Designing a minibinder against a Burkholderiales alpha/beta hydrolase

The target is an alpha/beta hydrolase fold family protein from Burkholderiales, or possibly one domain of it: MDISSNPSNQIATAPSARRAPPSEHLLTLLRAGLRISQIMPPDWATRVAARLFCTPIPSKLASRHFSPPAGVRIESLPFEQASLTLYHWPAAENAPQLLMTHGWGGWGLQLVTLAEALGAAGWAVVLIDQPAHGRSAAWRSTLPQFARALNYAAARLGRVQAVVGHSMGGAAACIAAANGLALRKLILISAPISMIQVTHEYATTFGLREKLRASMVSYLEGREGMVFERMDAIHTAPRINASTLVVHDREDAIVPYSAAQTLIENLPDAQLLETSGLGHRRVLKDPGVIHAVMQFLGPAS

The starting design is a minibinder of 79 residues: MSWEDFKKNPKKFYKEFMKEFTSIFKDNPDNDELEEKFIDKMMPKSADPDARRDFRKIVSIARKSPVAFEIFKALLMIL

In silico complex, binder last:
């Protein structure tokens, strides 16, 4: 069974392969099922599309075999109709806290390499499994819920000075920081800037017609009480007071590099770290990126 | 359970699909003749050709990749 640590990669298509991996078959099943749903009554098709959009495949499956390093404490907190799992690196009692969040379909331990480096540098590092991801309860989540989870975790921790957000976790961190989460430093790695664009990419991936995509957006806005446009970086970034580092690889096939340019243009106090050849996820483990993040944060004090 | 029933009640159609599929293919996973008969039973040739084509893909993968299909079923239960 091939459970990839990089769920955004395309399914293996080698002509000589005798069997497709289960992840490729699962995607084919989901695409076929969703295409069939589009000939159903419009309300039903909208609900299926929206629920699938909010189901972070394959986070729980891909993450089930990962354990934190020795010395890391696991904490589970009730949160809304879900839970949050926090992974605490050992630290001095008054060490400044750094909270780190993964992206859609990911899990907190994807950031373990960066967490190890920052913990060794004296930060009280905390990784979070967002609702419906990793070891956290529930089956569906949303970007607004990611942001609320960051606010909740920071309040419980009490000394969070910095947040690192990867991909959709970066978008969530922007929402939280724009809406009152007080941070000294913010690090955004491979972060998308438009949820509407994410819905178009979802529609392309699963073969949704434009009418269904638009209906899904309206349905989700009604349920969440939030307008997708309001979550965009052009609206959140100008309200972020934290000093911000934006990290983005030029060849990121998941989130275009132009997202980083938009972030830099709209953040009041930002620096850009451009990389090449790393893509969407390898940036998290790159020694040059880790060093730059540590330099940006400065000494844990 | 028919195509017209599927359009009216997708959850009921899904439950009948799972019942019939398991009954037929638990002990006969490699029988292509049974696959075609099952498809014709659940989604007759008078049904939407695109829907029938996609249904065939689902049935074929469900037979050939039981692990992928179990994950798919688990996800459908939460949708």
């Amino acid at each position: 069974m091939d459970i990839s640590s990089n769920p955004s990669n395309q399914i293996a298509t080698a002509p000589s392969a005798r069997r497709a991996p289960p992840s490729e078959h699962l995607l084919t099943l989901l695409r076929a099922g969703l295409r069939i749903s589009q000939i159903m009554p419009p309300d039903w098709a909208t609900r299926v599309a929206a629920r699938l959009f909010c189901t972070p495949i394959p986070s729980k499956l891909a993450s089930r075999h990962f354990s934190p390093p020795a010395g890391v404490r696991i904490e589970s907190l009730p949160f809304e109709q879900a839970s949050l799992t926090l992974y605490h690196w050992p630290a001095a009692e008054n060490a400044p806290q750094l909270l780190m969040t993964h992206g859609w379909g990911g899990w907190g331990l994807q950031l373990v390499t960066l967490a190890e480096a920052l913990g060794a540098a004296g930060w009280a590092v905390v990784l979070i499994d967002q609702p419906a991801h990793g070891r956290s309860a529930a089956w569906r989540s949303t970007l607004p819920q990611f942001a609320r989870a960051l606010n909740y975790a920071a309040a419980r921790l009490g000394r969070v000075q910095a947040v690192v957000g990867h991909s959709m976790g970066g978008a969530a961190a922007c929402i939280a920081a724009a809406n009152g989460l007080a941070l000294r430093k913010l690090i955004l790695i491979s972060a998308p800037i438009s949820m509407i664009q994410v819905t178009h990419e979802y529609a392309t991936t699963f073969g949704l017609r434009e009418k269904l995509r638009a209906s899904m957006v309206s349905y989700l806005e009604g349920r969440e009480g939030m307008v997708f446009e309001r979550m965009d970086a052009i609206h959140t970034a100008p309200r972020i007071n934290a000093s911000t580092l934006v990290v983005h690889d030029r060849e990121d096939a998941i989130v275009p590099y132009s997202a980083a340019q938009t972030l830099i243009e709209n953040l009041p106090d930002a620096q850009l770290l451009e990389t090449s050849g790393l893509g969407h996820r390898r940036v998290l483990k790159d020694p040059g990126v880790i060093h730059a993040v540590m330099q940006f944060l400065g000494p844990a004090s | 359970m028919s195509w017209e029933d599927f359009k009216k009640n997708p959850k009921k159609f899904y439950k009948e699909f799972m019942k019939e599929f398991t009954s037929i293919f638990k002990d006969n996973p490699d029988n292509d003749e049974l696959e075609e008969k099952f498809i014709d039973k659940m989604m007759p040739k008078s049904a939407d050709p695109d829907a029938r084509r996609d249904f065939r893909k689902i049935v074929s993968i469900a037979r050939k990749s039981p692990v992928a299909f179990e994950i798919f079923k688990a996800l459908l239960m939460i949708l």

The site is a mostly helical stretch of the target from H25 to L61, together with the loop residues W139 and R140. It includes nonpolar side chains such as L29, I36, M40 and W44, as well as the positively charged R35 and R51. The binder meets it mainly with its fourth and fifth helices and its tail. All structures and binding outcomes here are computed, and only experiments could confirm them.

Each trial makes its swaps in the best design so far, initially the starting binder. The first is L75K, at a fifth-helix leucine that rests against the target's L26 and I57. After this swap, does the binder hold the target more or less avidly? Apparently neither; predicted binding looks about the same, and the starting design stays. K75 lies along the target's T55, I57 and W139, while the binder's tail loses contacts with L52, W139 and R140. The gains and losses may cancel.

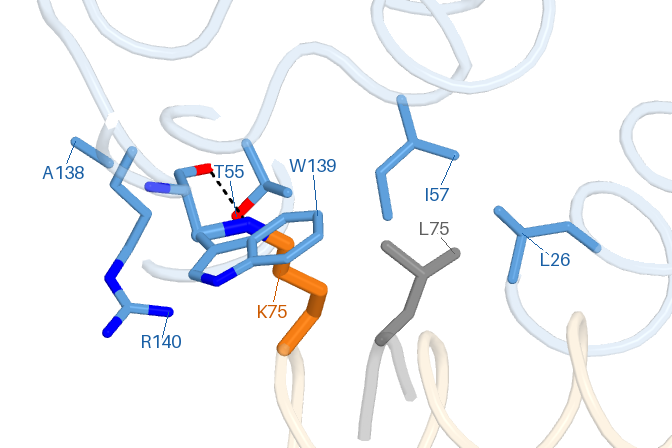
L75K with the target's L26, T55, I57, W139 and R140, showing the old side chain in gray, the new one in orange and target residues in blue. These views use one predicted model apiece and draw its polar contacts as dashes; a bond that most other predictions lack is treated as absent in the text.

M77D replaces a tail methionine that has no lasting contact with the target. Is this variant a stronger or weaker binder than the best design so far? Stronger, by prediction, and the swap is kept. D77 makes no lasting contact either, so the contacts do not explain the gain.

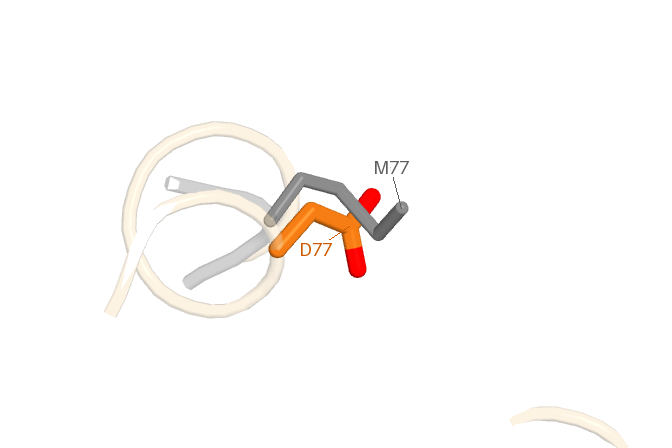
M77D, with no target residue near enough to be drawn.

A51D changes a fourth-helix alanine that grazes the target's I36 and I39. How does predicted affinity change? It falls sharply, and A51 stays. The variant cannot be placed on the target with confidence, so its contacts are unknown. A larger, charged side chain probably fits poorly beside those two nonpolar isoleucines.

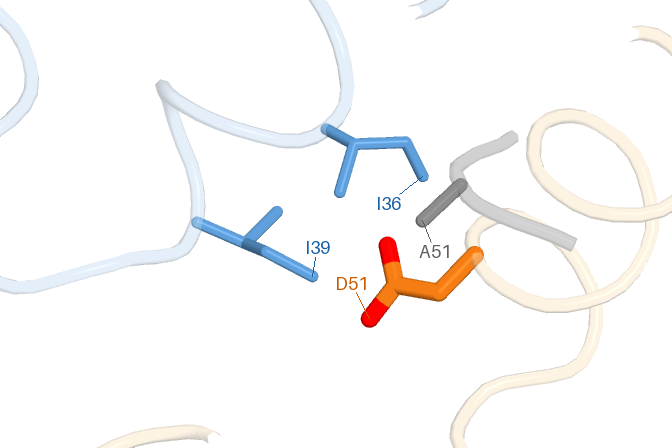
A51D with the target's I36 and I39.

L75I returns to the leucine that, in the best design so far, touches the target's L26, L30 and I57. What is your best estimate: does the swap strengthen, weaken or preserve binding? It strengthens it, by the computed estimate, and is carried forward. I75 touches the same residues. Isoleucine branches nearer the backbone than leucine, so the gain may come from shape, though the contacts alone cannot show that.

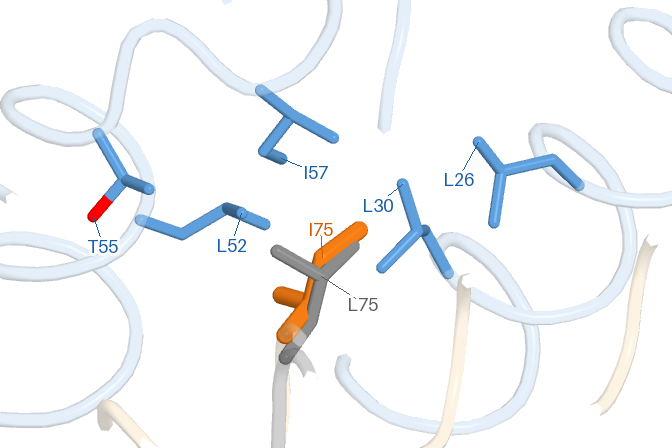
L75I with the target's L26, L30, L52, T55 and I57.

F6A/I78D changes both ends of the binder. F6, in the first helix, has no stable target contact at this point, while I78, in the tail, leans on the target's W139 and makes a backbone hydrogen bond to R140. Is the pair harmful or helpful to the complex? Very helpful, in the prediction, and both swaps are kept.

The binder shifts on the target. A6 brushes the target's M40, and D78 makes a backbone hydrogen bond to R51. The binder's W3, V67 and A74 gain contacts with M40, L61 and W139 respectively, while its S65 leaves H25 and its F72 leaves L30. A more acidic tail may suit the nearby target arginines, but neither swap can be credited alone.

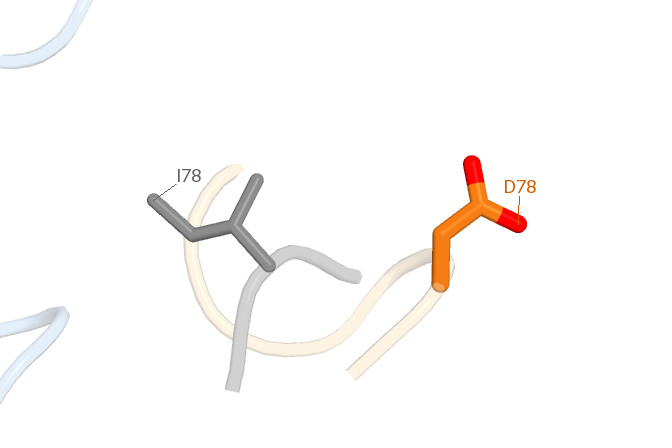
I78D, with the old binder laid onto the new pose and no target residue near enough to be drawn.

F13R replaces a second-helix phenylalanine that only just reaches the target's M40. If your budget covers only variants that improve binding, does this one qualify? It doesn't; predicted binding is flat, and F13 stays. R13 finds no regular partner, although the binder's K7 now meets the target's M40 and its K57 meets A32. The ring's glancing contact seems to contribute little.

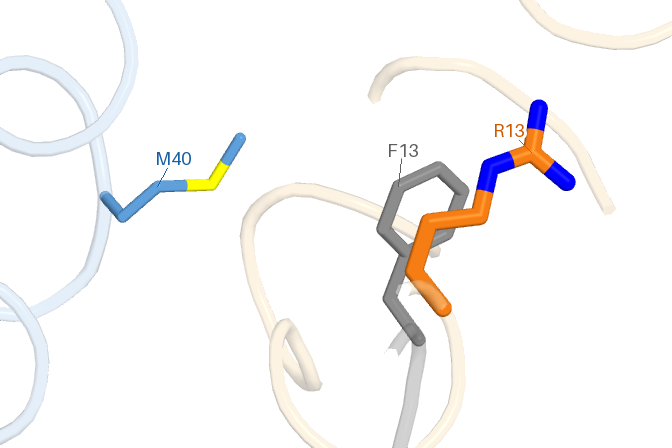
F13R with the target's M40.

E70L changes a fifth-helix glutamate lying against the target's W139. Does the binder now bind more or less avidly? Neither, it seems; modelled binding is about unchanged, and E70 is retained. L70 also lies against W139. The carbon portion of glutamate may already supply what this contact needs.

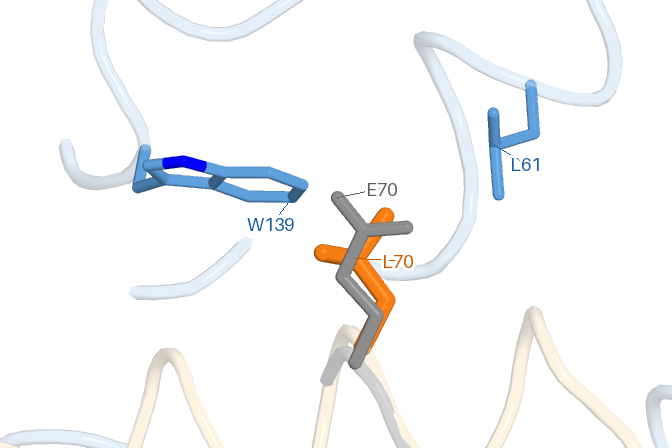
E70L with the target's L61 and W139.

K7M/A62I alters a first-helix lysine that skims the target's I39, M40 and P41, and a fourth-helix alanine that skims L29. Is the variant stronger or weaker than the best design so far? It is predicted to be about on par, so neither swap is kept. M7 settles against the target's I39 and M40, and I62 against L29. Other contacts form too, but the binder's F72 loses L29 and its D78 loses the backbone hydrogen bond to R51. The added packing seems to be a trade with no net gain.

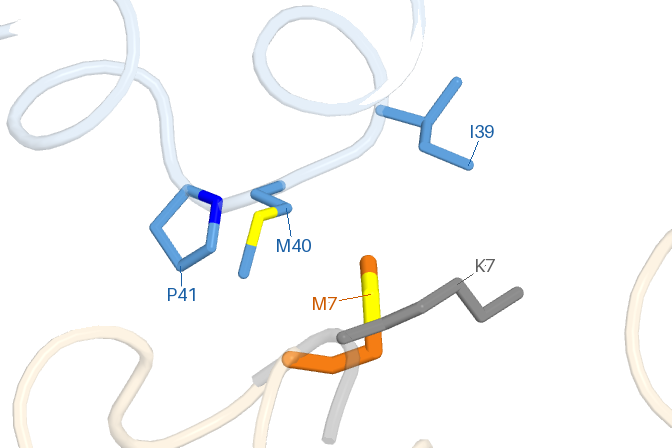
K7M with the target's I39, M40 and P41.

D54V/E70D changes two acidic residues. D54, in the fourth helix, sits against the target's A32, R35 and I36 and forms a salt bridge with R35, while E70 touches W139. What happens to predicted affinity? It falls, and the pair is set aside. V54 keeps the same neighbours but cannot form the salt bridge, the shorter D70 loses W139, and the binder's L76 comes off the target's W44. The missing charge pair is a plausible cause, but this trial cannot separate the swaps.

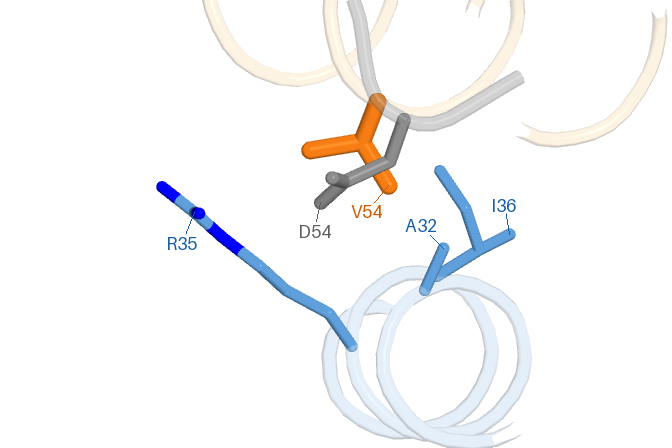
D54V with the target's A32, R35 and I36.

F13Y adds a hydroxyl to the ring that grazes the target's M40. Would you expect it to strengthen, weaken or preserve binding? It preserves it, by the computed estimate, and F13 stays. Y13 has no persistent target contact, though the binder's F55 moves against the target's I36. With arginine also tolerated, position 13 appears peripheral to the interface.

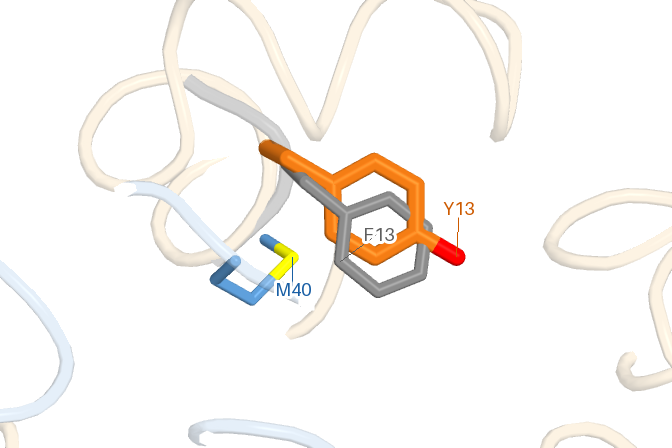
F13Y with the target's M40.

A62E/L76K replaces the alanine that brushes the target's L29 and a fifth-helix leucine nestled against W44 and V48. Does the pair harm or help the complex? It is predicted to do great harm, and is dropped. Neither new side chain keeps a stable target contact. The binder's V67, I71 and F72 also lose L61, L26 and L29 respectively, although other contacts appear. Charges probably suit these nonpolar patches poorly, but either swap or both could be responsible.

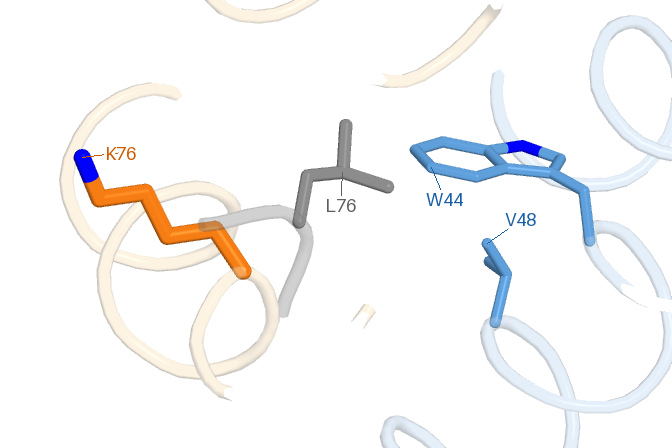
L76K with the target's W44 and V48.

K7I/D54V changes the lysine at the edge of the target's I39, M40 and P41, along with the aspartate paired with R35. Is binding more or less avid afterwards? Less avid, the prediction suggests, so neither swap is kept. I7 touches the same residues just as lightly. V54 again retains its packing without the salt bridge, the binder's L76 again leaves W44, and its W3 leaves M40. Two weaker variants now share D54V, which points toward the lost salt bridge.

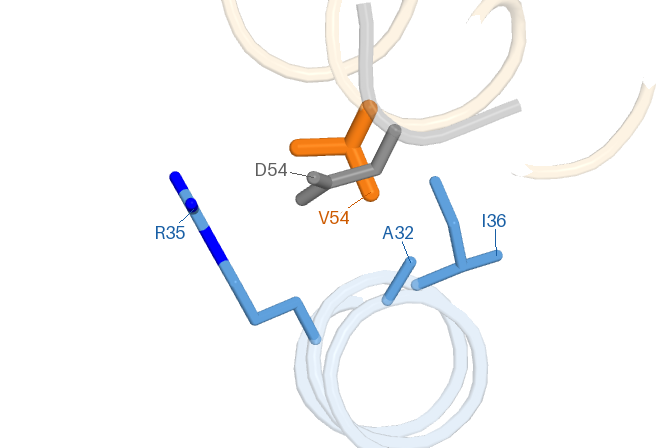
D54V with the target's A32, R35 and I36.

F55Y/L76Y puts tyrosines in place of a fourth-helix phenylalanine that skims the target's I36 and the leucine against W44 and V48. Does this make a stronger or weaker binder than the best design so far? Neither; it is computed to be roughly equal and is not carried forward. Y55 rests on I36, while Y76 keeps W44 and V48 and adds a hydrogen bond to the backbone of the target's G33. Unlike lysine, tyrosine seems able to fill leucine's nonpolar role here.

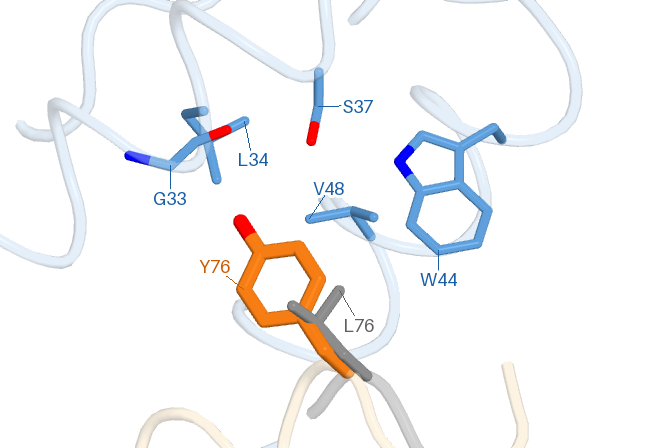
L76Y with the target's G33, L34, S37, W44 and V48.

K7I/V67A changes the lysine near the target's I39, M40 and P41 and trims a fifth-helix valine that touches L61. Which way does predicted affinity move? It holds steady, and the best design so far stands. I7 remains in light contact, A67 still reaches L61, and the binder's I75 gains the target's T55. K7I appears harmless here, which supports D54V as the cause of the loss when those two are combined.

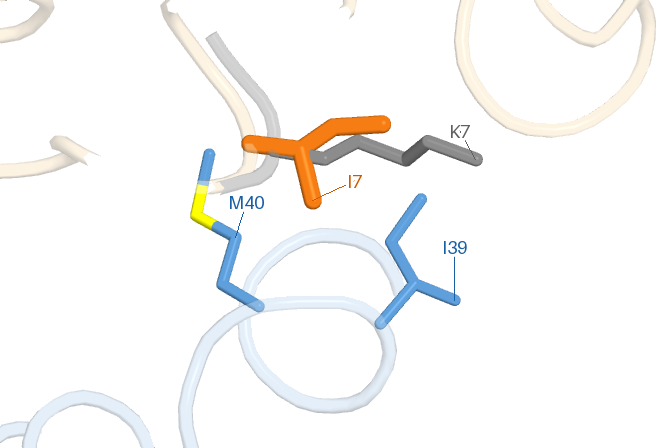
K7I with the target's I39 and M40.

I58V/I75D changes two isoleucines. I58, in the fourth helix, lies against the target's L29 and A32, while I75 now touches L52 and makes a backbone hydrogen bond to R51. Does the pair strengthen, weaken or preserve binding? It weakens it, by the computed estimate, and both isoleucines stay.

V58 keeps the target's A32 but loses L29. D75 loses L52, although it keeps the backbone bond, lies along R51, hydrogen bonds to T55 and forms a salt bridge with R140. These polar gains may not repay the lost nonpolar packing and the cost of stripping water from aspartate. How much each swap contributes is unresolved.

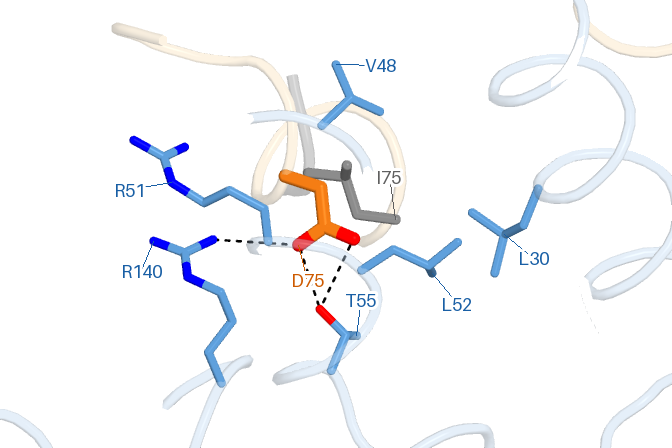
I75D with the target's L30, V48, R51, L52, T55 and R140.

K11N replaces a second-helix lysine in glancing contact with the target's W44. On a budget reserved for improved binders, does it earn a place? It doesn't; predicted binding is level, and K11 stays. N11 makes a hydrogen bond to W44, but such a bond may merely replace one to water.

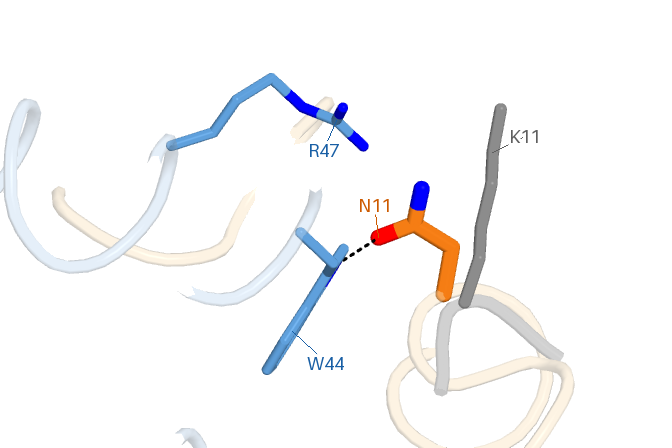
K11N with the target's W44 and R47.

The best design overall carries F6A/L75I/M77D/I78D. It is predicted to bind far better than the start, and its interface is modelled with confidence. Its sequence is: MSWEDAKKNPKKFYKEFMKEFTSIFKDNPDNDELEEKFIDKMMPKSADPDARRDFRKIVSIARKSPVAFEIFKAILDDL

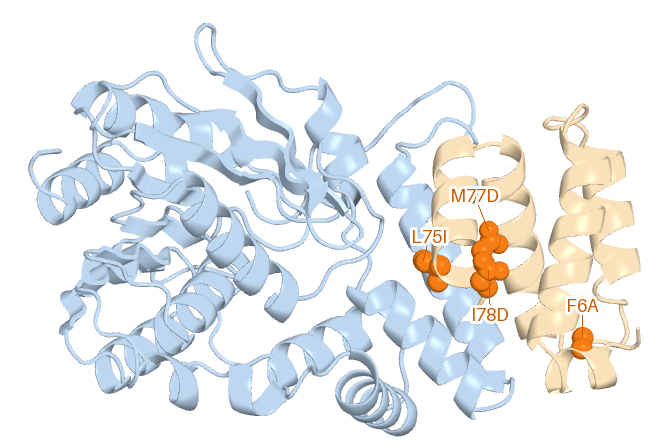
The whole final complex, with the target in pale blue, the binder in pale orange and the side chains that differ from the start as orange spheres.

Against this target, the predictions favor a nonpolar binding face with well-placed acidic residues. The binder's I58, I61, I71 and F72 cover the target helix around L26, L29 and A32. Its W3 and P10 cover the region around M40, and its E70, I71 and A74 meet W139. Binder position 54 appears to want aspartate, which pairs with the target's R35. Position 75 does best with isoleucine, and position 76 suits a large side chain such as leucine or tyrosine against the target's W44 and V48. The favored tail has aspartate at 77 and, in company with A6, at 78. Both make backbone hydrogen bonds to the target's R51, while the binder's L79 lies across W44, R47, V48 and R51.

The predictions argue against aspartate in place of the binder's small A51 and against giving up the D54 salt bridge. They also disfavor charging positions 62 and 76 together, and shortening I58 while making position 75 acidic. Binder positions 7, 11, 13, 55 and 67 tolerate change, as does 70 with leucine, but an added contact or hydrogen bond at such positions is no assurance of better predicted binding.